The target is a DUF3828 domain-containing protein from Enterobacterales.

Target sequence: MSSQVQLKNEKILLALMLFTTLSFADSNVKGAETAALNFNKWYVGQLMQDKSPLTDYSALSKYVTSDTISALKKLYSGDSNDVDIPDVDMFIKAQDYENDWKQVSVISSDFDPVCTNVYISFGAKKEHVVADCMKDKAGIWKVSSVTLIK

Starting minibinder: EEFFSFLNSEEHFEAFILFILFLSENSDELSARERRRPFAEFIYLLSKSGASKEELEFYAEIFLDIFDGGGKYDVELLYDYDEDSYRVFFFPR

All structures and outcomes here are model predictions, and none has been checked by experiment.

Q: What does E11A do in the binder's first helix?

A: The modelled interaction is essentially unchanged. Alanine gives up Glu11's salt bridge to target Lys8, while binder Phe91 picks up target Lys150. The bridge appears dispensable, but the starting design remains the template for further swaps.

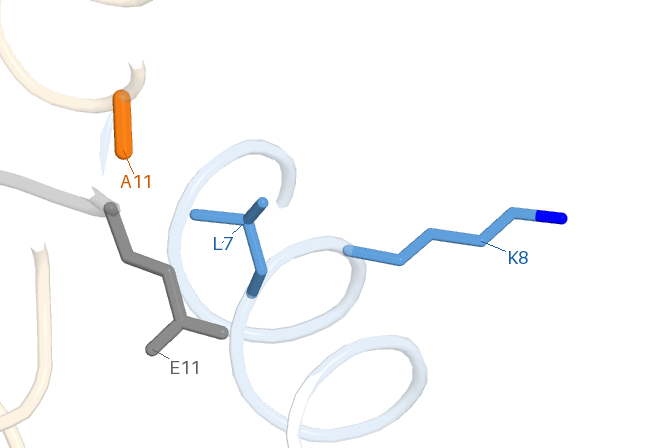
E11A beside target Leu7 and Lys8, with the old side chain gray, the new one orange and target residues blue. Only one of the repeated predictions is pictured each time, with dashes for its possible hydrogen bonds; the description keeps to bonds found in a majority of the models.

Q: How does the loop swap E83D fare?

A: This mutant is expected to be a weaker binder and is dropped. Glu83 rests against target Val114, which aspartate only grazes. Since the charge is the same, the shorter reach probably matters.

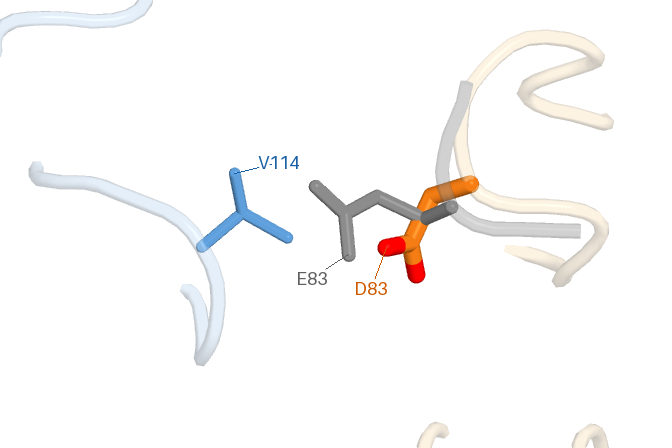
E83D with target Val114.

Q: What about E34M in the second helix with F90L in the second strand?

A: The modelled interaction gets far weaker, with no reliable placement of the binder. In the template, Glu34 only brushes target Phe24, and Phe90's backbone hydrogen-bonds to target Tyr119. Neither swap can be blamed alone, and both are discarded.

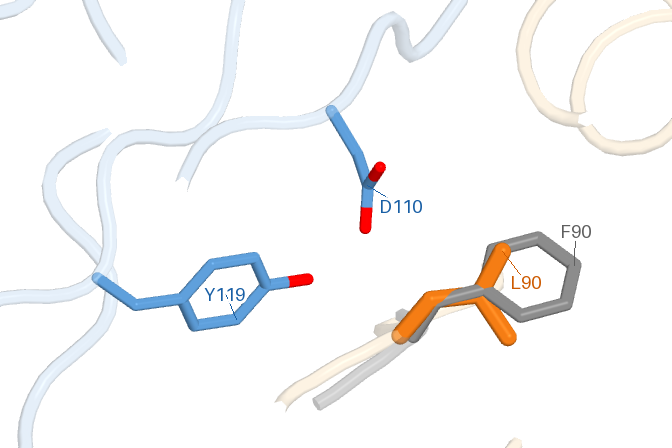
F90L with target Asp110 and Tyr119.

Q: What follows from V88Y, also in the second strand?

A: A much weaker binder is expected, and the model finds no convincing complex. Val88 stays. It hardly meets target Asp112, so contacts explain little; a bulky ring may disturb the binder's own packing.

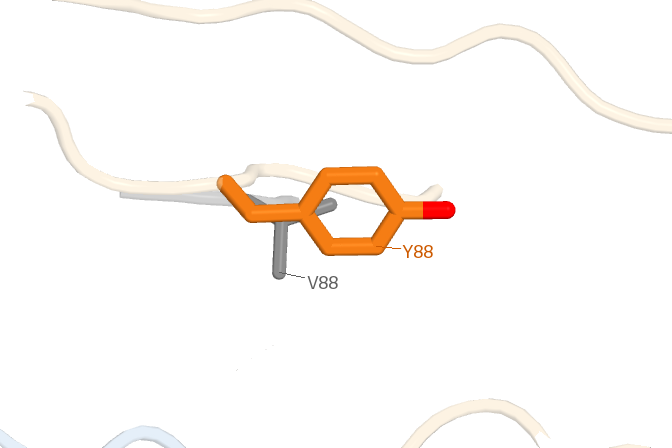
V88Y, with no target residue close enough to draw.

Q: How do F4K, near the N-terminus, and Y44V, in the second helix, do together?

A: The modelled interaction gets weaker, so neither is kept. Position 4 has no lasting target contact either way. Tyr44 lies against target Pro113, which valine scarcely reaches, and the binder shifts. Lost packing is a plausible cause, though F4K could contribute.

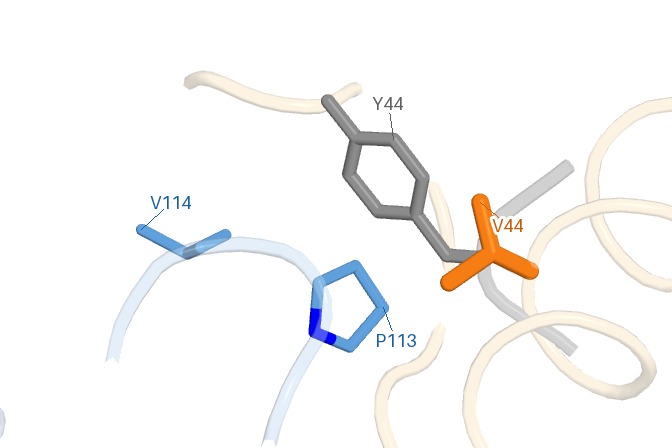
Y44V with target Pro113 and Val114.

Q: What happens with E34N?

A: Predicted binding holds level, and the template stands. Position 34 trades a glancing contact with target Phe24 for equally faint ones with Leu22 and Phe111. Binder Arg33 gains target Asp110, while binder Leu30 leaves Phe24.

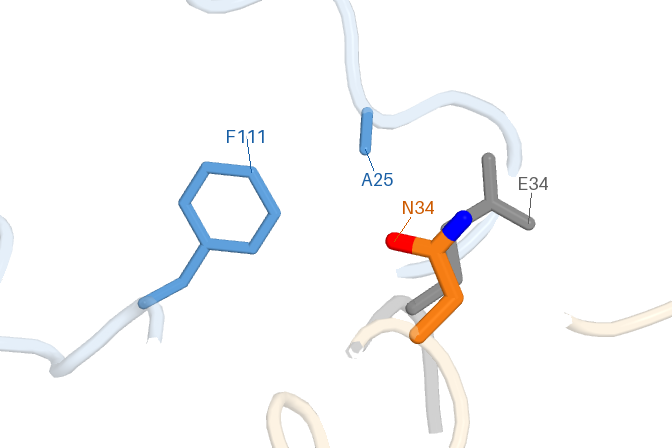
E34N with target Ala25 and Phe111.

Q: What is the effect of R37E in the second helix?

A: The charge reversal is expected to make a weaker binder and is set aside. Arg37 hydrogen-bonds to the backbone of target Ala25 and leans on Phe111. Glutamate still meets Phe111 and bonds to its backbone instead, but binder Arg33 loses that ring and binder Leu30 loses target Phe24. A negative charge may sit poorly near target Asp110.

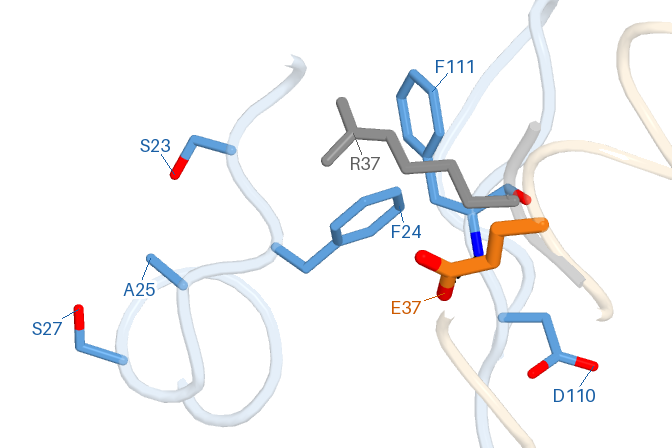
R37E with target Ala25, Asp110 and Phe111.

Q: What do A40I and Y44I do in the same helix?

A: The modelled interaction stays about as strong, and the pair is not adopted. Ala40 only skims target Phe111 and Pro113, whereas Ile40 presses against Asp110 and Asp112, charged partners for a greasy side chain. Ile44 preserves tyrosine's contact with target Pro113.

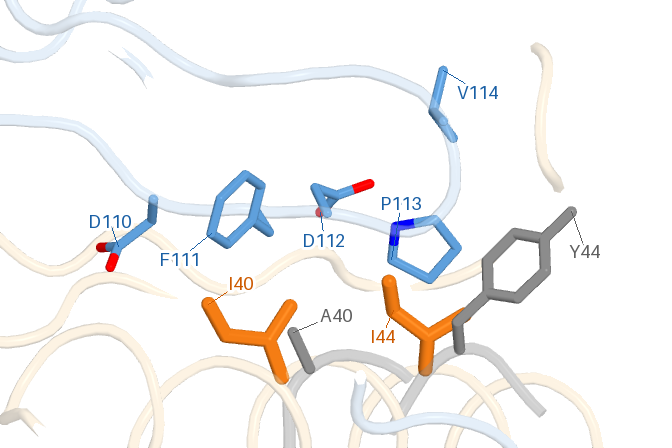
A40I and Y44I along target Asp110 through Val114.

Q: How does D80K in the first strand combine with F90V?

A: This mutant is expected to be a far weaker binder, lacks a dependable binding mode and is discarded. Asp80 has no regular target partner. Both mutants replacing Phe90 fare badly, hinting that its ring supports the binder's fold, but each carries a second swap.

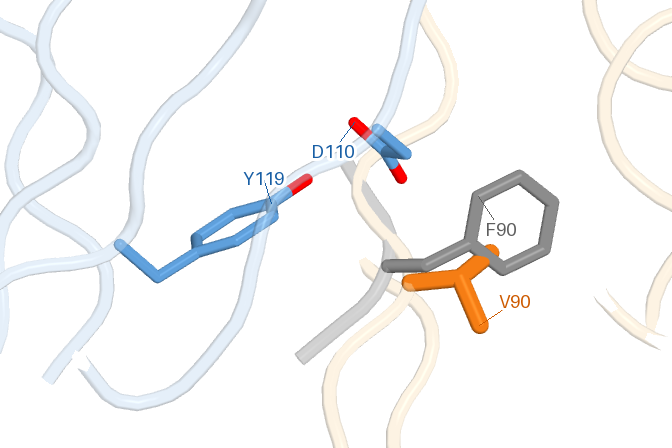
F90V with target Asp110 and Tyr119.

Q: What does R37A do?

A: The modelled interaction gets stronger, and this becomes the template. Alanine forfeits the hydrogen bond to target Ala25 but keeps contact with Phe111. Taken with R37E, this suggests that a small, neutral side chain suits the aromatic neighbor better than a long, charged one.

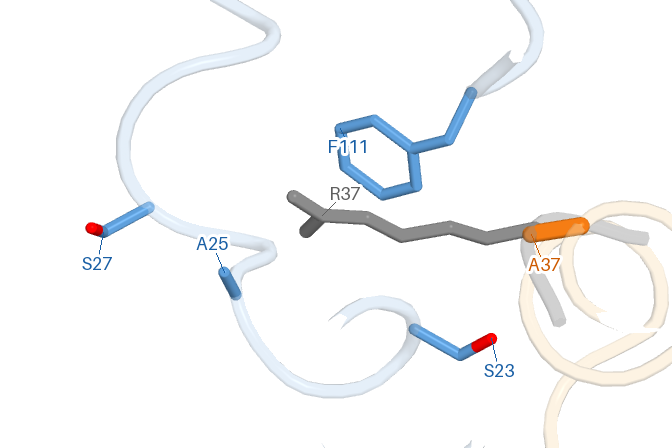
R37A with target Ser23, Ala25 and Phe111.

Q: What comes of P38Q in the second helix with F89H in the second strand?

A: A stronger binder is expected, and both swaps enter the template. Gln38, like proline, touches target Phe19 and may suit a helix better. Phe89 covers target Asn117, Tyr119, Ala131, Thr147 and Ile149; histidine keeps only Tyr119 and Ile149, but its polar ring hydrogen-bonds to the tyrosine. Binder Phe90 loses its backbone bond there, while binder Tyr44 and Pro92 gain target Val114 and Ser108, respectively. The credit cannot be divided.

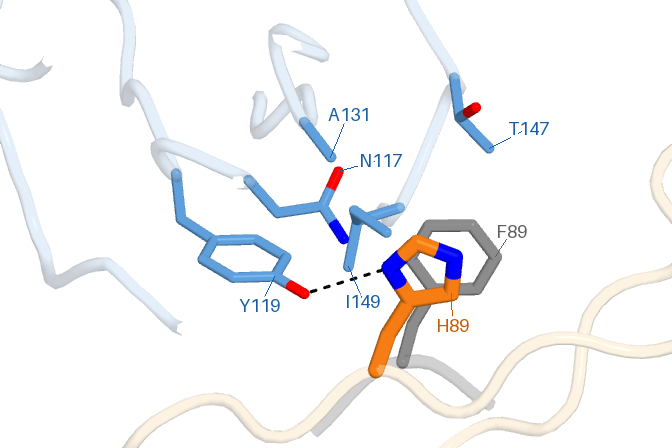
F89H with target Asn117, Tyr119 and Ile149.

Q: How does E41K fare in the second helix?

A: Predicted strength barely moves, so Glu41 stays. In this template it only grazes target Leu22 and Pro113. Lysine reaches Phe19 and hydrogen-bonds to the backbone of target Leu18, without evident benefit.

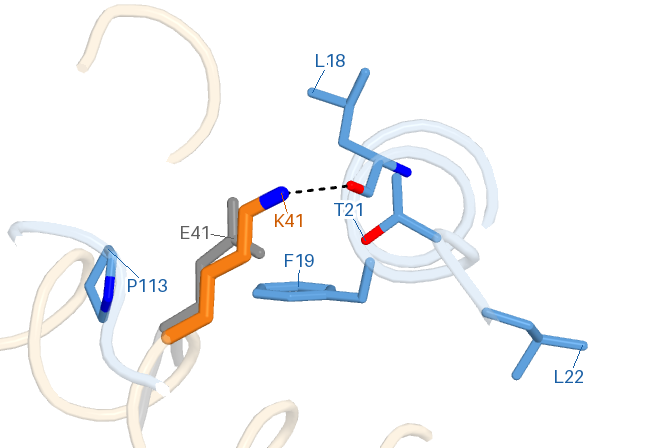
E41K with target Leu18, Phe19, Leu22 and Pro113.

Q: What about F22M in the first helix with R87K in the second strand?

A: The modelled interaction gets weaker, and both are left behind. Met22 meets target Ala15, where Phe22 has no consistent partner. Lys87 still touches target Asp112 and Val114 but lacks arginine's salt bridge to Asp112. The binder shifts, gaining some contacts while losing His89's hydrogen bond and Arg33's hold on target Val29 and Phe111. The missing bridge may matter, though the swaps are not separated.

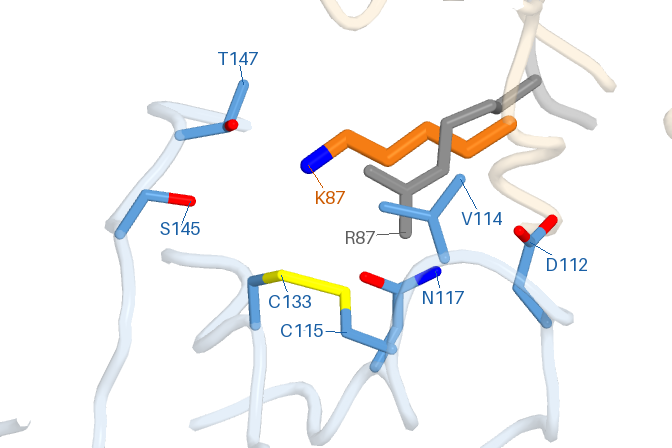
R87K with target Asp112 and Val114.

Q: What does Q38M change?

A: The mutant is expected to bind about as well, and Gln38 remains. Methionine makes less contact with target Phe19, while binder Ala40 gains target Asp112. Extra hydrophobicity here brings no apparent advantage.

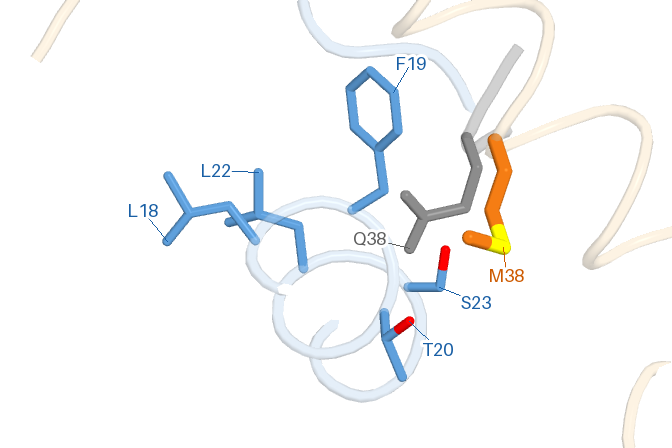
Q38M with target Phe19 and its neighbors.

Q: How do E76Y in the first strand and F91L in the second do together?

A: The modelled interaction gets stronger, making this the new template. Glu76 has no stable target contact, but tyrosine settles against Ile149. Leu91 trades phenylalanine's contact with that isoleucine for target Ile107, Tyr119, Val129 and Lys150. Together they seem to cover the largely hydrophobic strand surface more fully, though either might supply the gain.

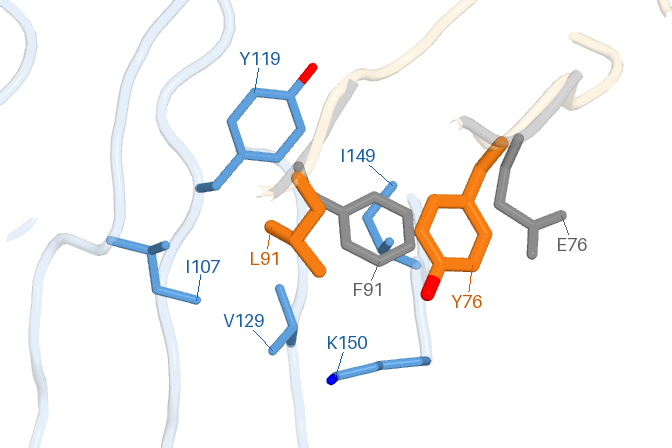
F91L and E76Y with target Ile107, Tyr119, Val129, Ile149 and Lys150.

Q: What happens when F3Y, near the N-terminus, accompanies F22M?

A: Predicted binding is about the same, and the template is retained. Tyr3 loses phenylalanine's contact with target Leu18, and position 22 moves from target Thr20 to Phe19. As the binder shifts, its Arg33 gains a salt bridge to target Asp110, while its Leu18, Glu41 and Phe42 lose or exchange partners. These changes may cancel out.

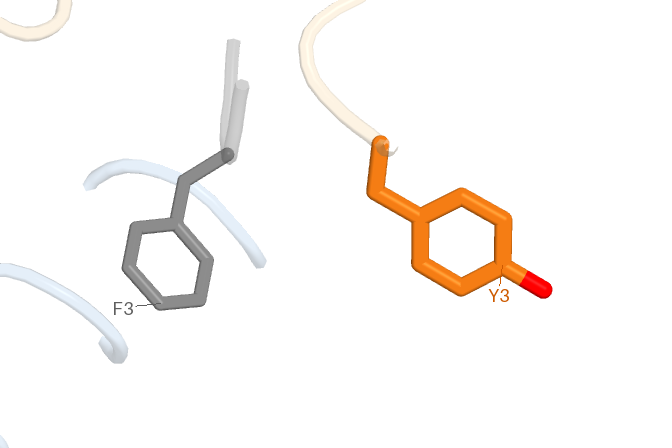
F3Y, with the old binder laid onto the new pose and no target residue close enough to draw.

Q: What does Y44F do?

A: The modelled interaction is comparable, so Tyr44 stays. Both rings lie against target Pro113 and Val114, suggesting that the hydroxyl adds little.

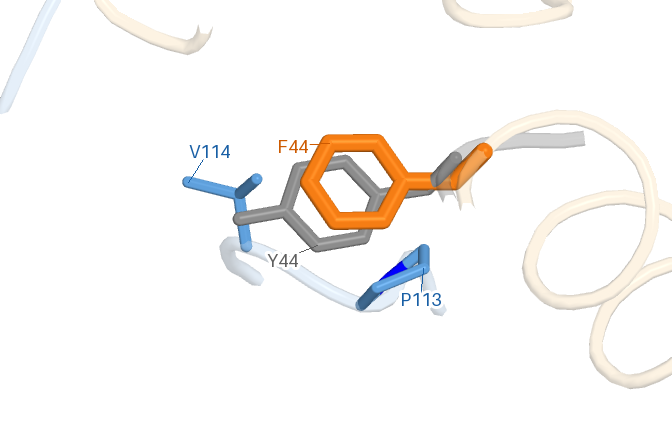
Y44F with target Pro113 and Val114.

Q: And L18I in the binder's first helix?

A: No real change in binding is expected, and the swap is not kept. Both side chains nestle against target Ile12 and Leu16, a hydrophobic patch that seems to accept either shape.

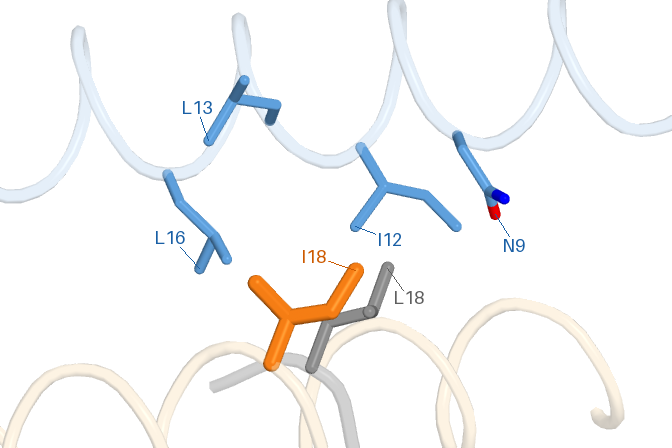
L18I with target Ile12 and Leu16.

Q: Which design is best overall?

A: The template carrying R37A, P38Q, F89H, E76Y and F91L has a confidently modelled interface and is expected to be a far stronger binder than the starting design.

Final sequence: EEFFSFLNSEEHFEAFILFILFLSENSDELSARERRAQFAEFIYLLSKSGASKEELEFYAEIFLDIFDGGGKYDVYLLYDYDEDSYRVHFLPR

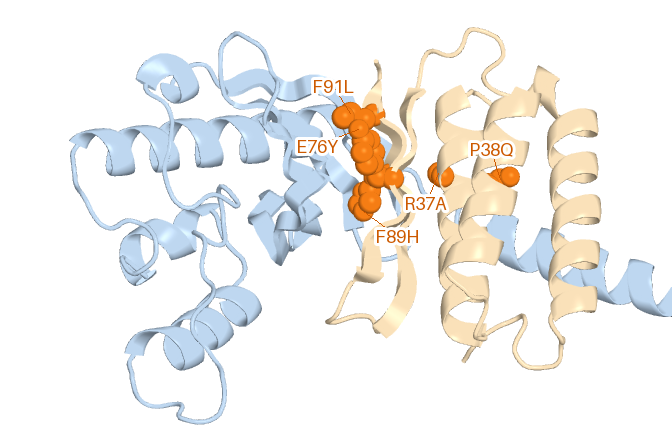
The final complex, with the target pale blue, the binder pale orange and side chains that differ from the start as orange spheres.

Q: What does this target want from a binder?

A: The predictions favor hydrophobic cover on two surfaces. Binder Leu18, Phe19, Phe42 and Leu45 meet the target's helical Ile12, Leu16 and Phe19. Binder Tyr76, Leu78 and Leu91 cover the strand surface around target Ile107, Tyr119 and Ile149, with His89 hydrogen-bonding to Tyr119.

Along target residues 109 to 114, the favored design places Arg33 at Ser109, with Arg36 and Arg87 pairing with Asp110 and Asp112. The models prefer small, neutral Ala37 against target Phe111, a sizeable hydrophobic residue at binder position 44 over Pro113, and glutamate's reach at 83 toward Val114.

They disfavor glutamate at binder position 37, aspartate at 83 and tyrosine at 88. Replacing Phe90, shortening Tyr44 to valine and swapping Arg87 for lysine also look risky, although each appears only alongside another swap.